Mutating a minibinder against a DUF370 domain-containing protein

The target was a DUF370 domain-containing protein from Eubacteriales, possibly just one domain of it: MYIHLGSDITILRSSVVAVINLEAEPPSGKTVTGFLKNEDEIGRLQYTSEELPKSVVITDEGTYVTSLSAQILHKRLLSKELH

The starting design was a 94-residue minibinder: MSRLERVRERLRNLFLNILAGLREEFPDYSAEEILREMARALGHIPFVPGEGEEGEELRRRIRRFIDILAAADPEDLEALERAFEEAVEALAAQ

This is the structural model for those sequences.
Amino acid sequence: MYIHLGSDITILRSSVVAVINLEAEPPSGKTVTGFLKNEDEIGRLQYTSEELPKSVVITDEGTYVTSLSAQILHKRLLSKELH
Amino acid sequence: MSRLERVRERLRNLFLNILAGLREEFPDYSAEEILREMARALGHIPFVPGEGEEGEELRRRIRRFIDILAAADPEDLEALERAFEEAVEALAAQ
Repeated sequence: MYIHLGSDITILRSSVVAVINLEAEPPSGKTVTGFLKNEDEIGRLQYTSEELPKSVVITDEGTYVTSLSAQILHKRLLSKELH
Repeated sequence: MSRLERVRERLRNLFLNILAGLREEFPDYSAEEILREMARALGHIPFVPGEGEEGEELRRRIRRFIDILAAADPEDLEALERAFEEAVEALAAQ
């Protein structure tokens, strides 16, 4: 029931609201820049890796910027074998 | 605050910031161009299936949000902004 986002960070699969693909053409990454800035200012933003951001995982209490592709995260969110 | 209320707040903030970002990045875009970019951004937001009635209600509210935006006159920026606020309120409604 947990999903791994990178490094030591693991979250409940059921807490995920949305996954944004930062590699998609368009929108540019700037369509979410304002949202991420606001989340960071109120202390709700975390980075799970120092590598190039590839996706944003929005949960009901916070937001994570990850280096995992949105495609990989979609597979993990739909998988029955998350133990 | 309930999980649904938290989710609605998070989606509202996301969509408002997307709109603000598009206007800042593309100040010469028409209302129609802005609506298309928002729809593209929404198409890249996978809706994780929720559990039971709560999950189904969330999916219905997101579909309604998209439908409200799609009905707005793309040539009228004020109408688009009003439609966006109405759609956000629909996400918040019971």

The site combined a hydrophobic patch with a charged rim. Target strand residues V17, A18, I20 and I58 formed the patch together with F35 from a helix, while E39, D60 and E61 supplied acidic groups. The binder's first helix laid V7, L11 and L14 against the patch and directed R3, R6 and R10 toward the acids. A loop following its second helix also reached the target, near V19 and H74.

All structures and binding effects described here were computed, and none was measured. Each variant was compared with the parent sequence, meaning the best design up to that point.

1. P to I at position 46 and V to A at position 48, both in the binder's loop, together gave a large increase in predicted affinity. P46 had rested against target V19 and H74, whereas I46 contacted A70 and H74 and formed a backbone hydrogen bond with V19. V48 had only grazed target V16 and V17, but A48 sat against V16 and bonded to the backbone of V17. Binder H44 also gained a backbone bond with target N21, binder F47 met target A18, and binder E51 formed a salt bridge with target R13. Proline has no amide hydrogen and restricts the backbone, so removing it plausibly let the loop pair with the target strand, although neither mutation was tested alone. Both were carried forward.

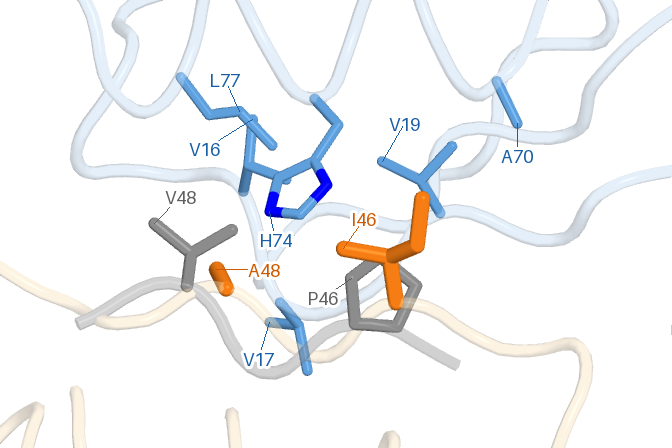
P to I at position 46 and V to A at position 48, with old side chains in gray, new ones in orange, and target V16, V17, V19, A70, H74 and L77 in blue. Throughout, dashed lines are the polar contacts of just the one model drawn; some don't hold up in repeat predictions, and the text doesn't count them.

2. With H to N at position 44, the binder was predicted to bind better. H44, at the end of the second helix, had touched target A24 and made the backbone bond with N21. N44 instead hydrogen-bonded to the backbone of target P26. Binder A41 also settled against P26, and binder E25 traded a salt bridge with target K30 for hydrogen bonds to S28 and T31, while binder N17 lost contact with target G34. The smaller polar side chain may have suited this target loop better. N44 became part of the parent sequence.

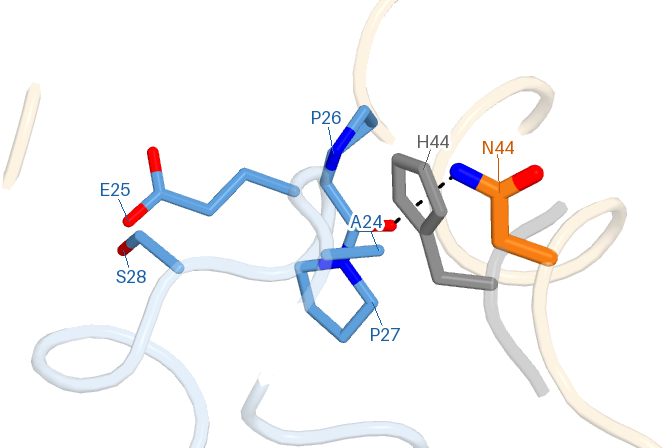
H to N at position 44, beside target A24, E25, P26, P27 and S28.

3. L to N at position 14 ranked far lower. From the first helix, L14 had nestled against target F35 and I58. The variant could not be placed reliably on the target, so its contacts are unknown. A likely explanation is that an amide is costly to bury among hydrophobic side chains, which cannot replace its hydrogen bonds to water. Leucine stayed.

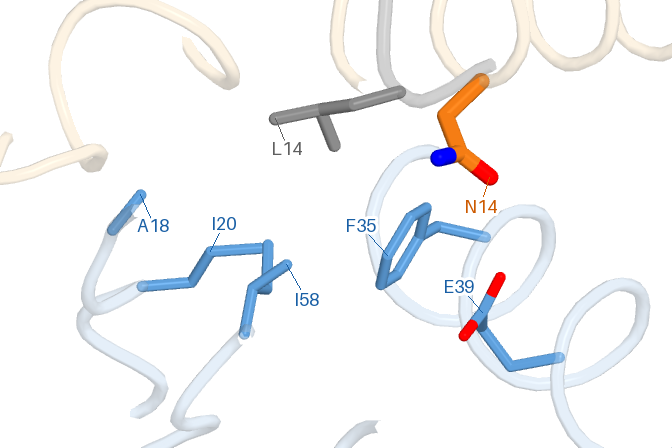
L to N at position 14, with target A18, I20, F35, E39 and I58.

4. D to I at position 67 left predicted affinity essentially unchanged. This position lay in the binder's third helix, and neither side chain made consistent contact with the target. That probably explains why even swapping a charge for a hydrophobic group went unnoticed. The mutation was not kept.

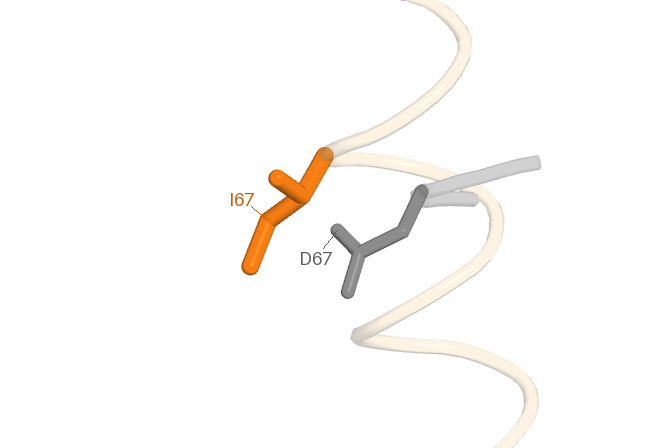
D to I at position 67, with no target residue near enough to be drawn.

5. The variant with E to F at position 37, in the second helix, ranked about level with the parent sequence. Glutamate had brushed target P26, and phenylalanine merely brushed P27. Contacts elsewhere shifted both ways: binder L14 reached target I20, for example, while binder R40 and A41 left target P26. The ring apparently found too little surface to bury, and E37 was retained.

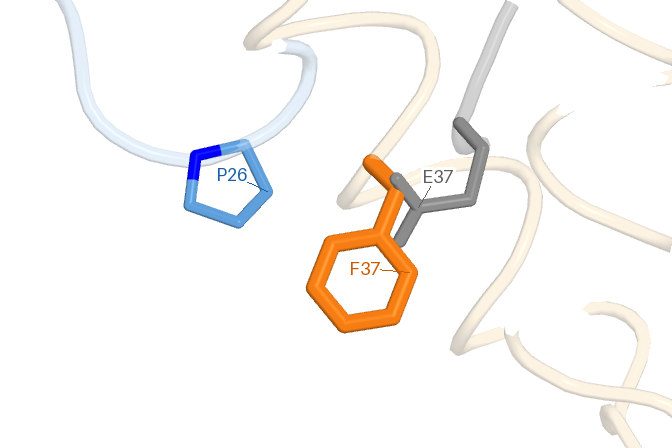
E to F at position 37, near target P26.

6. L to T at position 14 made predicted binding much weaker. Leucine had spanned target F35 and I58, but threonine reached only F35. Binder R10 also stopped resting against target G62, and binder E25 lost its hydrogen bonds to target S28 and T31. Threonine is shorter and carries a hydroxyl, so, like asparagine, it probably offered too little hydrophobic surface for this patch. The parent sequence stood.

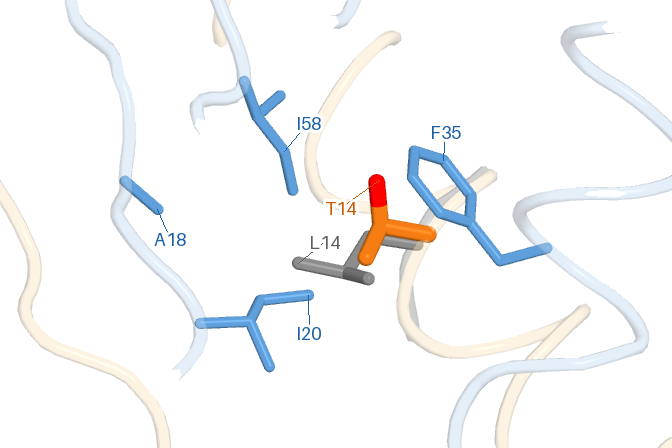
L to T at position 14, among target A18, I20, F35 and I58.

7. For L to V at position 11, the predicted effect was negative. L11, on the first helix, had leaned on target V17, which the new valine scarcely reached. The mutation preserved hydrophobic character but removed a carbon, suggesting that reach mattered here. Gains elsewhere, including a salt bridge between binder E25 and target K30, came with losses such as the hydrogen bonds from E25 to target S28 and T31. L11 was kept.

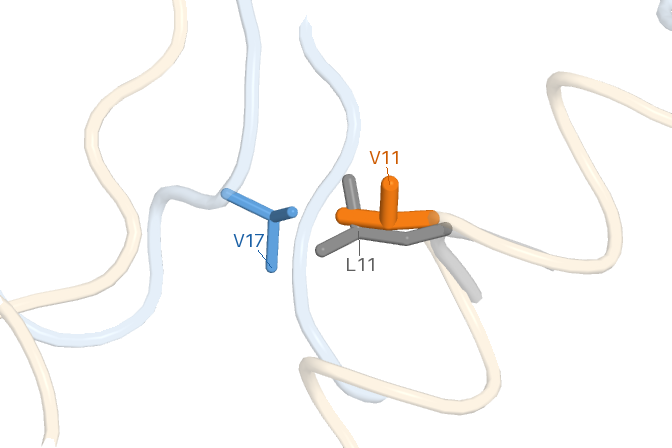
L to V at position 11, opposite target V17.

8. R to G at position 10 decreased predicted affinity. Although close to the like charge of target R44, R10 had formed a salt bridge with target E39, hydrogen-bonded to T63 and the backbones of T59 and G62, and lain against D60 and G62. Glycine offered only a faint contact with target V17. The binder shifted on the target, and its R3 lost the salt bridge to D60. Losing this polar network was the likely cause, and glycine may also have loosened the first helix. Arginine remained.

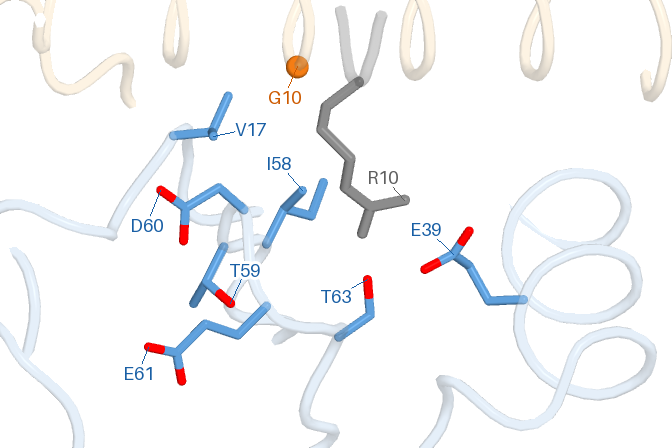
R to G at position 10, with target V17, E39, I58, T59, D60, E61 and T63.

9. L to I at position 14 was predicted to bind worse, though the penalty was smaller than with asparagine or threonine. Isoleucine contacted target F35 and I58 just as leucine had, so those contacts do not explain the result. Its branch sits closer to the backbone and may have altered how the helix was seated, consistent with binder R10 no longer lying against target G62. The mutation was dropped.

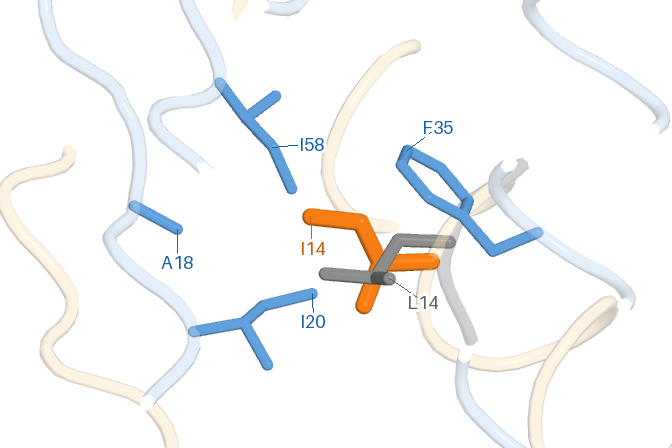
L to I at position 14, facing target A18, I20, F35 and I58.

10. V to I at position 7 made no appreciable difference to predicted binding. Both side chains rested on target V17 from the first helix, and no other contacts changed. There seemed to be room for the extra carbon but no benefit from it, so the parent sequence kept valine.

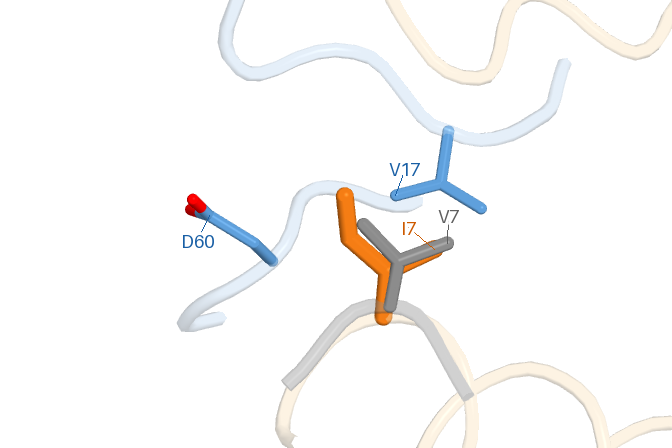
V to I at position 7, next to target V17 and D60.

11. L to V at position 14, combined with A to I at position 48, ranked lower. V14 still touched target F35 and I58. In the loop, I48 preserved the backbone bond with target V17 and added packing against V16, V17 and L77, while binder E25 and R40 lost contacts elsewhere. A short, beta-branched residue at position 14 would fit the earlier losses there, but the two mutations cannot be separated, and isoleucine at position 48 might have helped or hurt. Neither was carried forward.

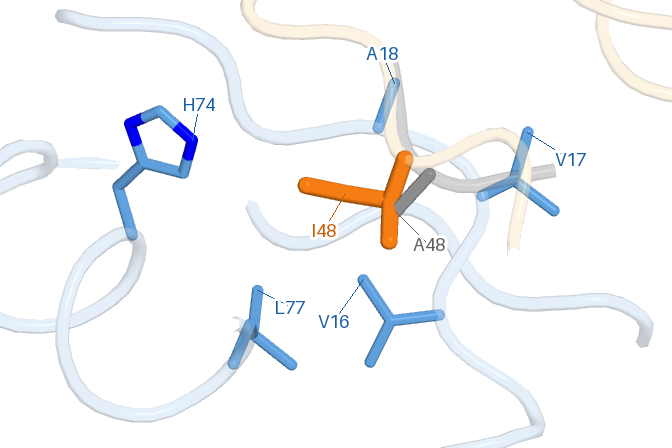
A to I at position 48, with target V16, V17, A18, H74 and L77.

12. Predicted binding was weaker after R to V at position 3. Near the start of the first helix, R3 had hydrogen-bonded to the backbone of target S14 and formed a salt bridge with D60 while lying against it. Valine can make neither polar interaction and only skimmed D60. The arginine probably helped tether this end of the helix to the acidic rim, and it was retained.

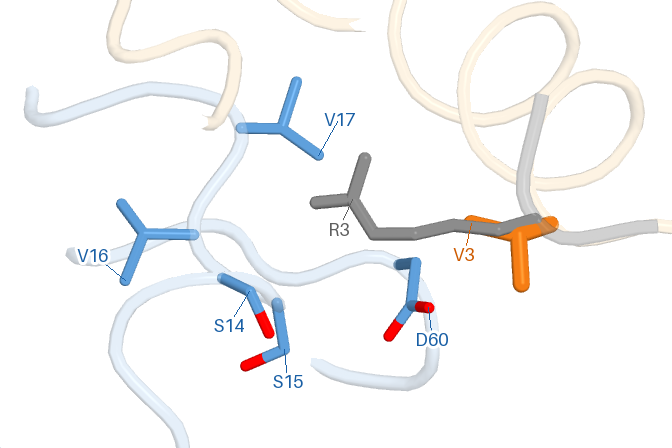
R to V at position 3, near target S14, S15, V16, V17 and D60.

13. N to H at position 17 increased predicted affinity. In the parent sequence, this first-helix asparagine had contacted only target F35, whereas histidine lay across G34, F35 and N38. Its flat, polar ring plausibly covered more of the target helix while suiting a partly polar surface. The gain came even though binder E25 lost its hydrogen bonds to target S28 and T31 and binder A41 left target P26, suggesting that those contacts were dispensable. H17 joined the parent sequence.

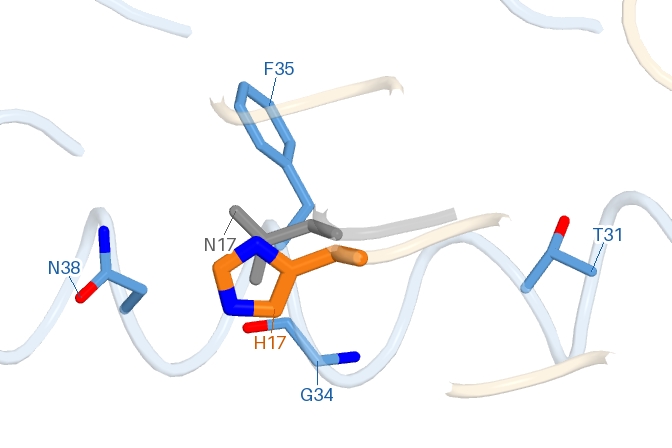
N to H at position 17, alongside target T31, G34, F35 and N38.

14. I to N at position 18 together with E to W at position 25 had a strongly negative predicted effect. Both positions were on the first helix. N18 touched target T31 as I18 had, and W25 lay against target K30, which E25 had only just reached. The contacts alone do not account for the drop. Asparagine may have put polarity where a hydrophobic group was preferred, or tryptophan may have removed a useful negative charge near the lysine, but neither mutation was isolated. Both were discarded.

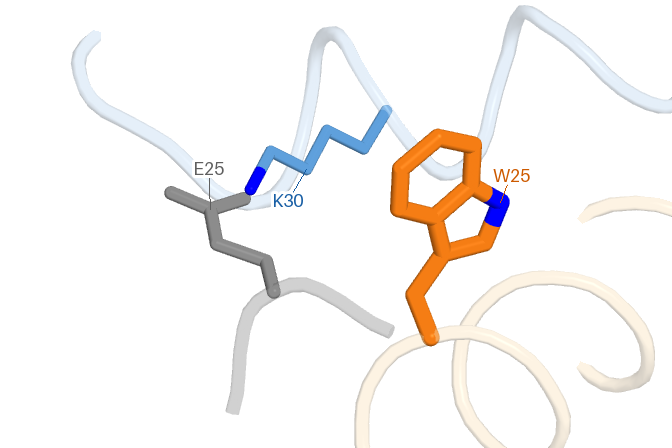
E to W at position 25 near target K30, with the old binder laid onto the new pose.

15. With R to D at position 10, predicted affinity decreased sharply. Aspartate formed a salt bridge with target R44 and touched I58, but it gave up arginine's hydrogen bonds to target T59, G62 and T63 and placed a negative charge beside E39. Binder R6 also lost its salt bridge with target D60 and ended up near the positive R44. Since this variant fell further than the glycine one had, repulsion probably added to the cost of losing the network. R10 stayed.

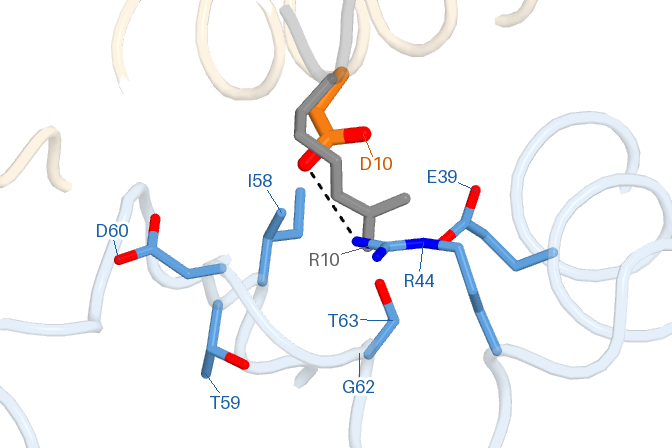
R to D at position 10, with target E39, R44, I58, T59, D60, G62 and T63.

16. F to L at position 47 was predicted to bind far worse. In this loop position, both residues made only glancing contact with target V17 and A18. Elsewhere, binder N44 met target A24 and binder R10 lost its packing against target G62, which hardly explains so large an effect. One possibility is that the aromatic ring supported the loop shape that let I46 and A48 pair with the target strand. Phenylalanine was kept.

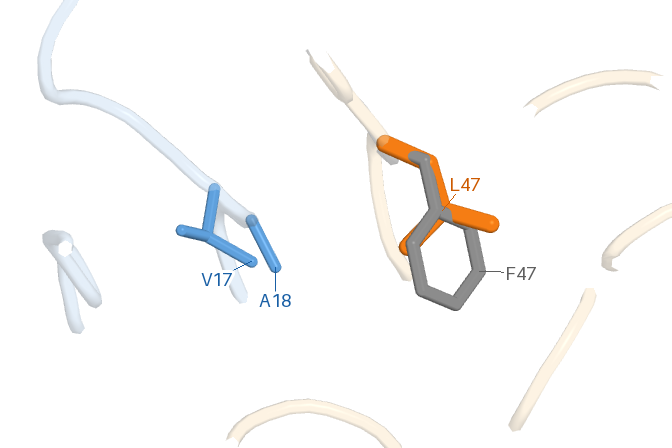
F to L at position 47, beside target V17 and A18.

The best design overall was variant 13, carrying N to H at position 17, H to N at position 44, P to I at position 46 and V to A at position 48. It ranked far higher than the starting design, and its interface was predicted with confidence. Its sequence was: MSRLERVRERLRNLFLHILAGLREEFPDYSAEEILREMARALGNIIFAPGEGEEGEELRRRIRRFIDILAAADPEDLEALERAFEEAVEALAAQ

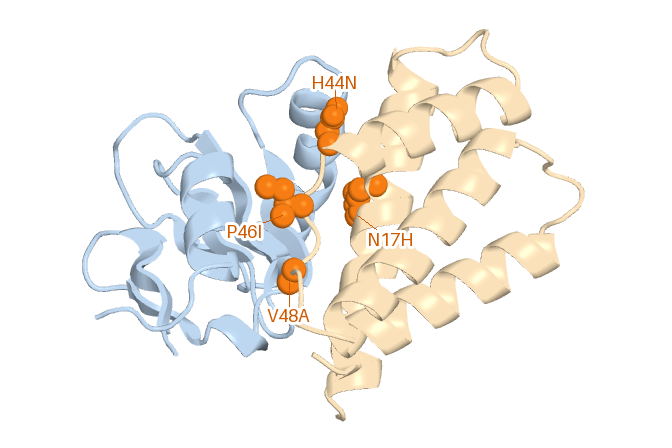
The whole final complex, with the target in pale blue, the binder in pale orange and the side chains that differ from the start as orange spheres.

Against this target, the predictions favored a helix with a basic end followed by a hydrophobic face. Binder R3, R6 and R10 met the acidic rim, and replacing R3 or R10 weakened predicted binding, most severely with an acid at position 10. Leucine was preferred at position 11, against target V17, and at position 14, against target F35 and I58. Shorter or beta-branched replacements at those positions ranked lower, and polar ones at position 14 far lower. Position 7 accepted valine or isoleucine, and histidine outranked asparagine at position 17. Hydrophobic I18 and L22 covered target T31, though neither was tested alone.

The predictions also favored a loop able to pair its backbone with target V17 and V19, here with isoleucine at position 46, phenylalanine at 47 and alanine at 48, preceded by asparagine at 44. They argued against restoring the original proline and valine pair, and against trading F47 for leucine, however little that ring appeared to touch the target.